# Minibinder variants against a single-stranded DNA-binding protein

The target was single-stranded DNA-binding protein from Betaproteobacteria.

Target sequence: MAASVNEVRLIGNIGRTPELNYLPSGMPVVDLSVATTSRRKEKETGDRLEKTQWHRVVFYGNTALAVAEYATKSRQVYIEGEIDYDSYEKSGVTHYVTKIFGRSFQLLGPTPAAARGEAPAGGYDQGDDIPG

Starting binder sequence: SKDSPEYREQVDDLVERNSEFMYMMFLDIKRENPSLSYDEIKEEYSKRFIRKMKENRGITDEGLLREVIDRMFEGLNQ

Predicted structure:
């Protein structure tokens, strides 16, 4: 077997409440938007520089169900997955898309009161701590 | 009405917001079901999209939603 490593780890904040979708097979799918902010200090000026990047993270199966149930806008999340590149053609133009296949997620920090406390501070990863 | 600026803006907004995820779903559906035609994939996606918009966004105007779908699929794979 060829030895390859494709791993992504993120800690960031959820941009919008995810919406659950299904493939024709019944496979659940959820698209999660996660923001990360990097900071550096300009050496000569001392100015603080920030860069926010948005990551598209897609979950399938039972993990997608858990994300749809527990993940909400603004929550901090830890994600493990792998990067995926794809493309499609539309009207003769090739469009390139990048996404992260999410393998696990863990919600961080306190649960907002409106979420009824169903997702306590802590996390979920595939198959271990997630119901269903 | 379909001629109103509000209707046109809603269609445009939904197309913009949903197109990239739709293209991902199209590829996933095709990989999962390699024998499905373009029209069959569009039909499968359409049913799920309409349900999602109704349930999650309260959008029940199927004519509007079908126009969004038609716009998203226009020229795909061409």
């Amino acid at each position: 077997m060829a030895a390859s490593v494709n791993e992504v780890r993120l800690i960031g904040n959820i941009g919008r409440t995810p919406e659950l979708n299904y493939l024709p097979s019944g496979m659940p799918v959820v698209d999660l938007s996660v923001a990360t902010t990097s900071r550096r200090k300009e050496k000569e000026t001392g100015d603080r520089l920030e860069k926010t990047q948005w990551h598209r993270v897609v979950f399938y199966g039972n993990t997608a169900l858990a994300v749809a149930e527990y993940a909400t806008k603004s929550r901090q999340v830890y994600i493990e997955g792998e990067i995926d590149y794809d493309s499609y053609e539309k009207s003769g133009v090739t469009h390139y898309v990048t996404k992260i296949f999410g393998r696990s997620f863990q919600l961080l920090g306190p649960t907002p009161a409106a979420a009824r406390g169903e997702a306590p501070a802590g996390g979920y990863d595939q198959g271990d701590d997630i119901p269903g | 009405s379909k001629d109103s600026p509000e209707y046109r803006e809603q269609v445009d907004d939904l197309v913009e917001r949903n197109s990239e995820f739709m293209y991902m779903m199209f590829l996933d559906i095709k990989r999962e079901n390699p024998s499905l035609s373009y029209d069959e994939i569009k039909e499968e996606y359409s049913k799920r999209f309409i349900r999602k918009m109704k349930e999650n966004r309260g959008i029940t105007d199927e004519g509007l939603l079908r126009e969004v779908i038609d716009r998203m699929f226009e020229g795909l794979n061409q």

All structures and outcomes were predicted rather than measured, and real binding may differ.

## Methionine 24 to glutamate

Binder Met24, in helix 1, lay against target Arg56, Val58 and Lys99. Predicted binding deteriorated after its replacement with glutamate. The variant could not be placed reliably on the target. Despite the nearby positive charges, this site may prefer a nonpolar side chain to a carboxylate, which is costly to bury.

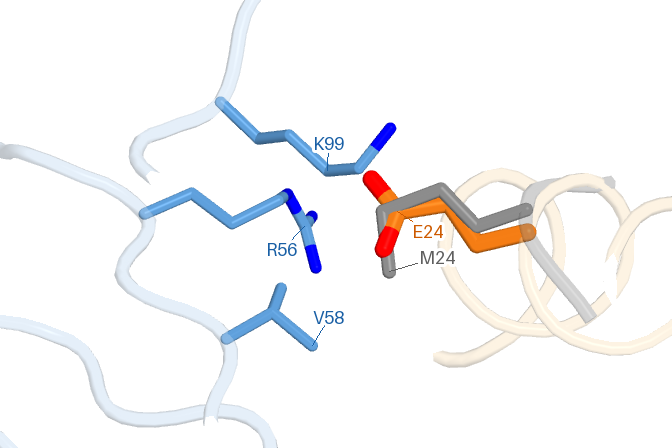
Methionine 24 (gray) to glutamate (orange), overlaid on the earlier pose, with target Arg56, Val58 and Lys99 (blue). Throughout, dashed lines are the polar contacts of just the one model drawn; only those that persist from model to model count as bonds in the text.

## Arginine 48 to glycine

Binder Arg48, in helix 2, touched target Pro24 and hydrogen-bonded to the Tyr22 backbone. Introducing glycine raised predicted affinity, and this variant became the working design. Gly48 made no lasting contact, but binder Tyr23, Met25 and Leu27 gained packing while other helix 1 contacts lapsed. Removing the long side chain may have let that helix settle differently.

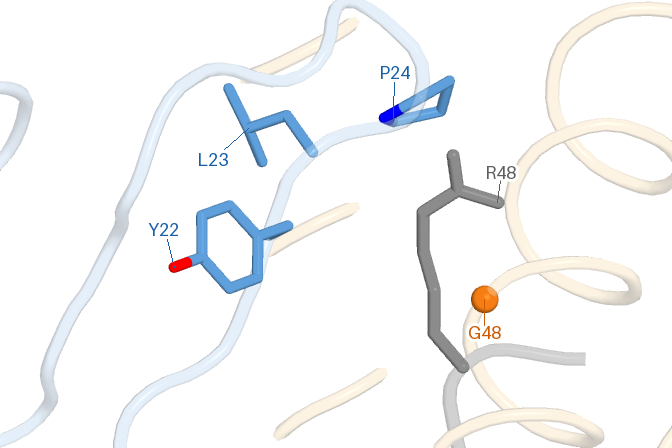
Arginine 48 to glycine, with target Tyr22, Leu23 and Pro24.

## Leucine 27 to lysine

Binder Leu27, in helix 1, rested on target Asp86, Ser87 and Tyr88. Modelled in the complex, the lysine variant seemed a far stronger binder and became the working design. Lys27 formed a salt bridge with target Asp86, suggesting that a complementary charge suited this acidic spot better than a hydrocarbon.

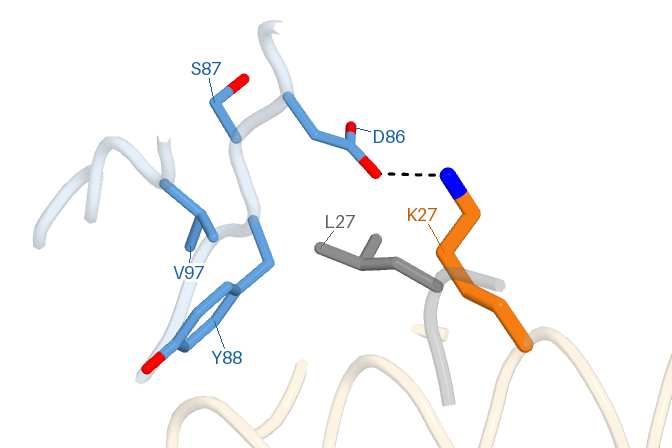
Leucine 27 to lysine, with target Asp86, Ser87, Tyr88 and Val97.

## Isoleucine 29 to valine

Binder Ile29, in helix 1, contacted target Pro24. The valine variant was expected to bind far more weakly than the working design. No dependable binding arrangement emerged. Valine is only one carbon smaller, so the fit against the proline may be exacting.

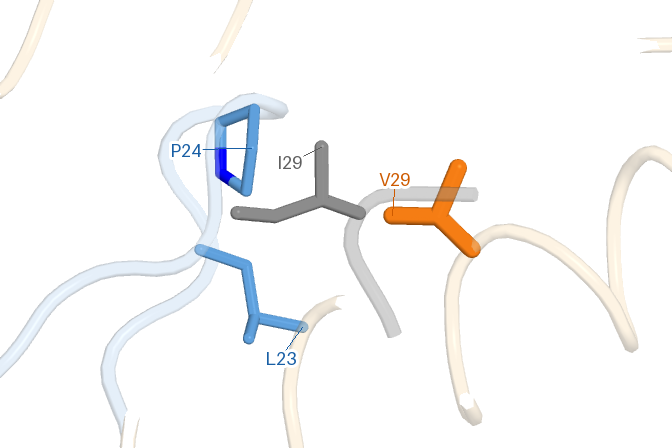
Isoleucine 29 to valine, with target Leu23 and Pro24.

## Phenylalanine 21 to valine

Binder Phe21, in helix 1, covered target Asn21, Val29 and Asp31. With valine, predicted affinity sank below that of the working design. Val21 only grazed target Asn21, Asp31 and Arg56, probably because it was too short to span the strands as the ring had.

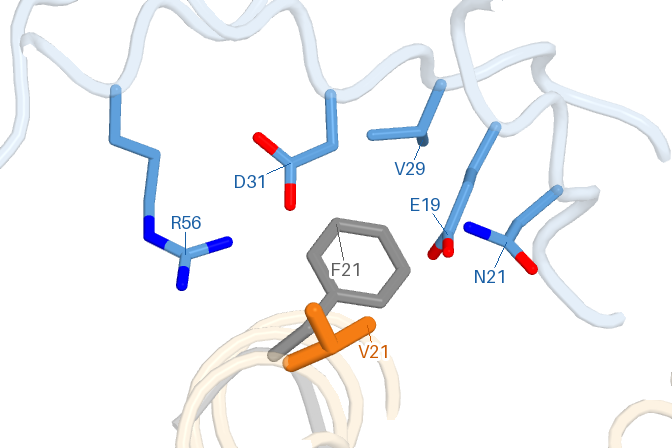
Phenylalanine 21 to valine, with target Asn21, Val29, Asp31 and Arg56.

## Glycine 75 to glutamate and asparagine 77 to lysine

In the binder's terminal loop, Gly75 and Asn77 made backbone hydrogen bonds with target Ser91 and Glu89, respectively. Computed binding deteriorated sharply after the paired edits. The binder's placement became uncertain. Backbone pairing may have been disturbed, although neither edit was tested alone.

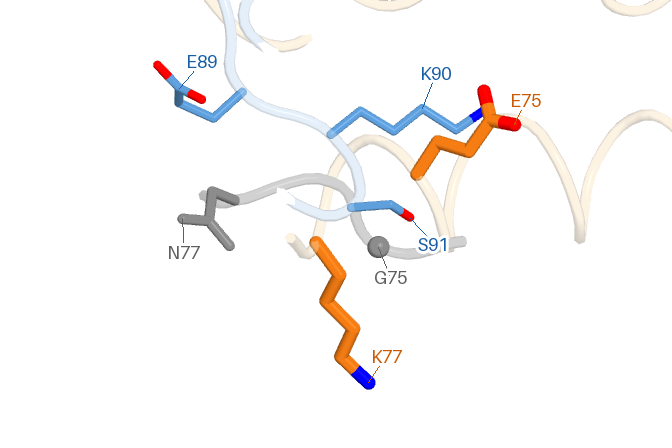
Glycine 75 to glutamate and asparagine 77 to lysine, overlaid on the earlier pose, with target Glu89, Lys90 and Ser91.

## Glutamate 32 to aspartate and lysine 52 to histidine

Binder Glu32, in helix 1, touched target Leu23 and hydrogen-bonded to Ser25. Binder Lys52, in helix 2, touched target Glu19 and hydrogen-bonded to Asn21. Introducing both edits greatly lowered predicted affinity. The shorter Asp32 merely brushed target Leu23, while His52 hydrogen-bonded to target Glu19 and the Leu20 backbone. This variant could not separate their effects.

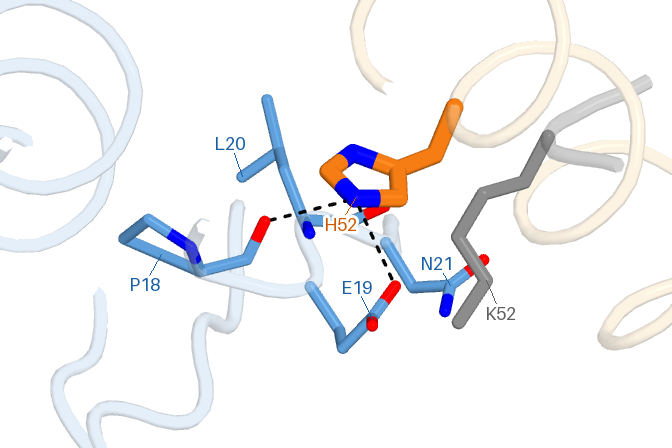
Lysine 52 to histidine, with target Pro18, Glu19, Leu20 and Asn21.

## Glutamate 32 to alanine

Binder Glu32 reached both the side chain and backbone of target Ser25. The modelled alanine variant appeared to be a much weaker binder. It had no well-defined position on the target, perhaps because a methyl group cannot supply those hydrogen bonds.

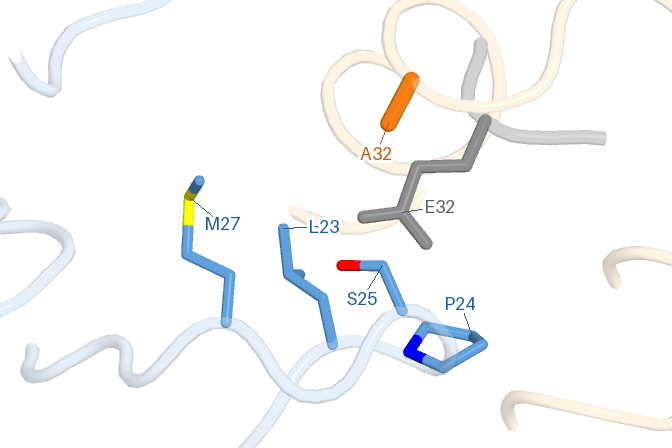
Glutamate 32 to alanine, with target Leu23, Pro24, Ser25 and Met27.

## Lysine 27 to aspartate

Binder Lys27 paired with target Asp86. The aspartate variant was expected to bind much more weakly than the working design. Asp27 put a negative charge beside target Asp86, probably turning attraction into repulsion.

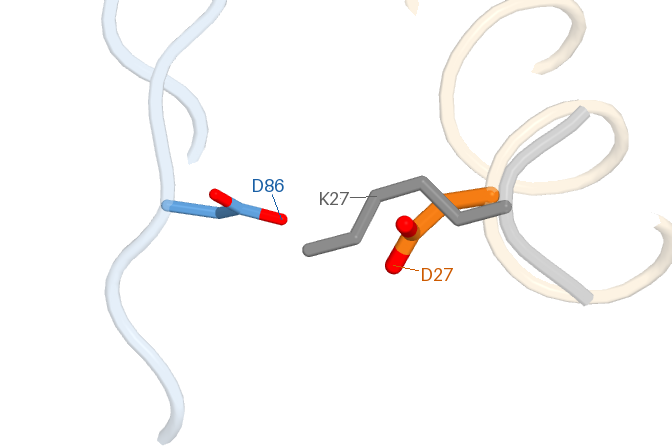
Lysine 27 to aspartate, with target Asp86.

## Isoleucine 29 to tryptophan

Binder Ile29 sat against target Pro24. With tryptophan, computed affinity fell far below that of the working design. Trp29 nevertheless contacted target Leu23 and Pro24 and hydrogen-bonded to the Tyr22 backbone. These contacts did not explain the loss, although this result and the valine one suggested a narrow size tolerance.

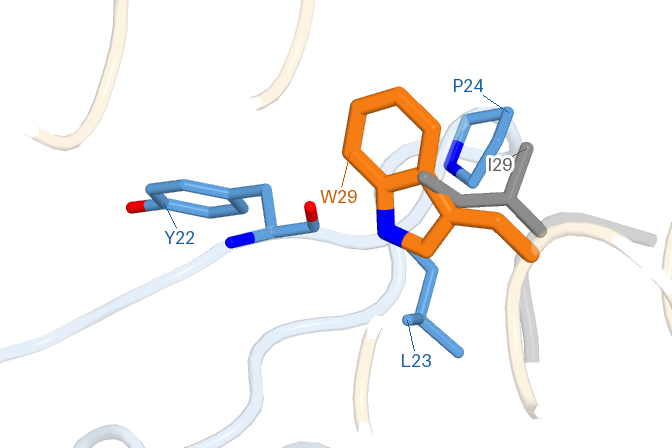
Isoleucine 29 to tryptophan, with target Tyr22, Leu23 and Pro24.

## Phenylalanine 21 to leucine and lysine 27 to aspartate

Binder Phe21 lay across target Asn21, Val29 and Asp31, and binder Lys27 bridged to target Asp86. Predicted binding deteriorated after the two edits. Leu21 retained only target Asp31, and Asp27 again faced a like charge. The decline was milder than with Asp27 alone, so leucine could not be assumed harmful.

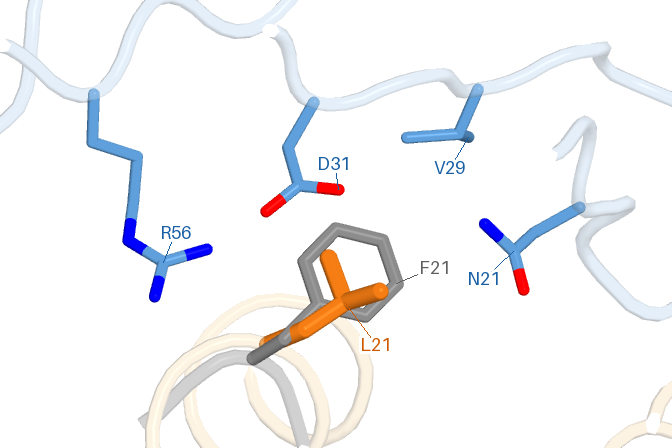
Phenylalanine 21 to leucine, with target Asn21, Val29, Asp31 and Arg56.

## Arginine 31 to histidine

Binder Arg31, in helix 1, had no persistent target contact in the working design. Introducing histidine kept predicted affinity about the same, and the edit was not carried forward. His31 also found no regular partner, which probably explained the tolerance.

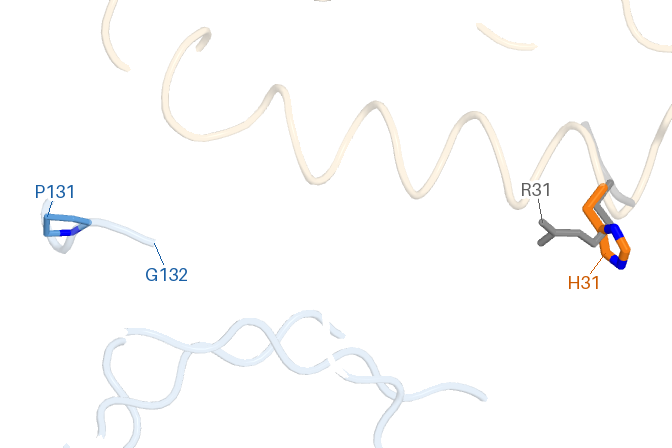
Arginine 31 to histidine, with target Pro131 and Gly132.

## Tyrosine 23 to isoleucine and glutamate 32 to leucine

Binder Tyr23, in helix 1, leaned on target Tyr88 and hydrogen-bonded to the Ser87 backbone, while binder Glu32 engaged target Leu23 and Ser25. The modelled double variant seemed a far weaker binder. Its orientation was unresolved. Both edits removed hydrogen-bonding groups, and either could have contributed.

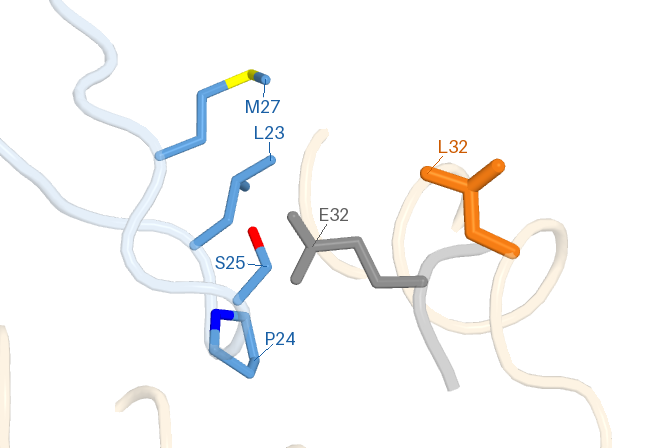
Glutamate 32 to leucine, with target Leu23, Pro24, Ser25 and Met27.

## Lysine 52 to histidine

Binder Lys52 contacted target Glu19 and Asn21. With histidine as the only edit, the binder was expected to bind far more weakly. His52 lay against target Glu19 and Leu20, the binder shifted, and its Asp28 lost packing with target Leu23 and Tyr60. The rigid ring may have fitted poorly, and it could have sufficed for the earlier loss alongside Asp32.

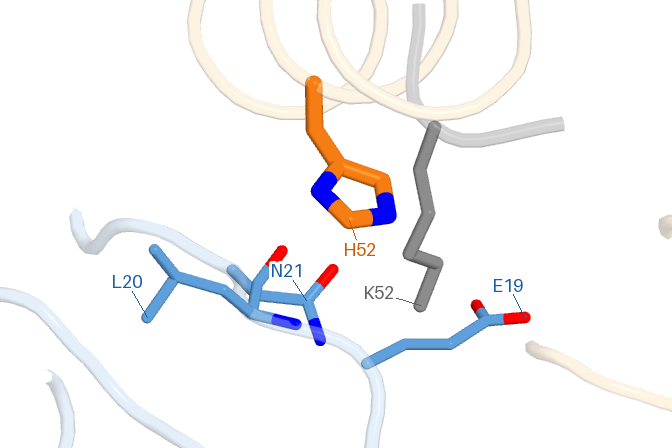
Lysine 52 to histidine, with target Glu19, Leu20 and Asn21.

## Lysine 52 to alanine

Binder Lys52 ran along target Glu19 and hydrogen-bonded to Asn21. With alanine, predicted affinity dropped below that of the working design. Ala52 scarcely reached target Leu20 and Asn21, apparently giving up the lysine's contacts without compensation elsewhere.

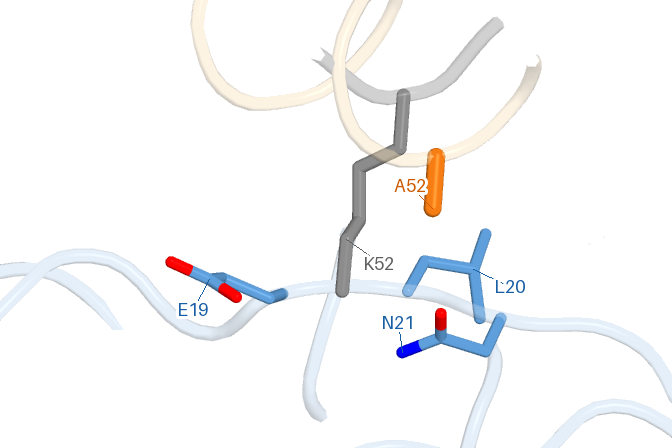
Lysine 52 to alanine, with target Glu19, Leu20 and Asn21.

## Phenylalanine 26 to tyrosine and lysine 52 to glycine

Binder Phe26, in helix 1, had no stable target contact, whereas binder Lys52 met target Glu19 and Asn21. Predicted binding improved after the two edits, and both entered the working design. Tyr26 remained unengaged, and Gly52 only skimmed target Leu20 and Tyr22. Binder Arg17 gained a salt bridge to target Glu19, which binder Phe21 now also touched, while binder Asp28 and Glu32 lost packing. Glycine may have made room for this rearrangement, but neither edit was isolated.

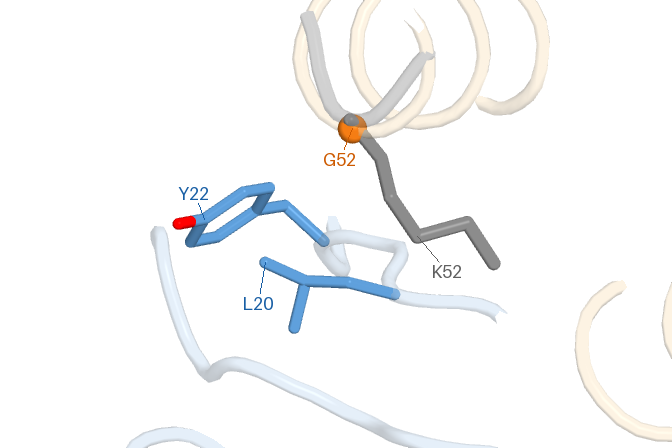
Lysine 52 to glycine, with the earlier binder overlaid on the new pose beside target Leu20 and Tyr22.

## Best design and target preferences

The best design combined arginine 48 to glycine, leucine 27 to lysine, phenylalanine 26 to tyrosine and lysine 52 to glycine. It was predicted to bind far better than the start, with a confidently modelled interface.

Final binder sequence: SKDSPEYREQVDDLVERNSEFMYMMYKDIKRENPSLSYDEIKEEYSKGFIRGMKENRGITDEGLLREVIDRMFEGLNQ

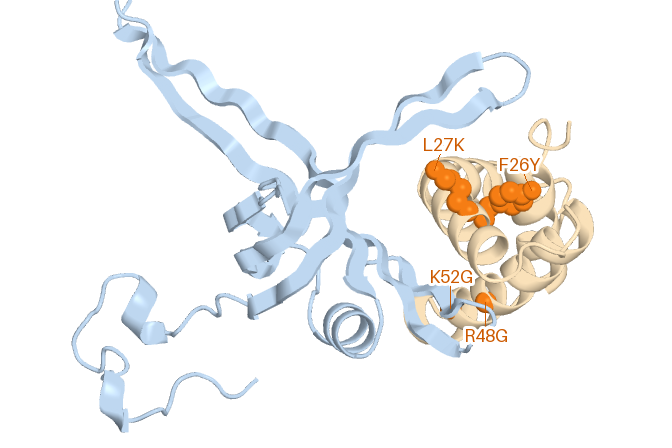
The final complex, with the target pale blue, the binder pale orange and side chains differing from the start as orange spheres.

The predictions favored an interface carried mainly by binder helix 1. It called for a large nonpolar side chain at position 21 over target Asn21, Val29 and Asp31, methionine at 24 against target Val58 and Lys99, a positive charge at 27 beside target Asp86, and isoleucine at 29 against target Pro24. Glutamate was best among the residues tried at 32, although it was not among the final contacts.

Binder Arg17 and Glu20 added salt bridges to target Glu19 and Arg56, binder Tyr23 met target Ser87 and Tyr88, and the binder backbone at 71, 72 and 75 bonded to target Lys90 and Ser91. In helix 2, the predictions favored glycine at 48, and at 52 when paired with Tyr26. They disfavored acidic residues at 24 or 27, valine at 21, valine or tryptophan at 29, alanine at 32, histidine or alanine at 52, and the paired charged edits at 75 and 77.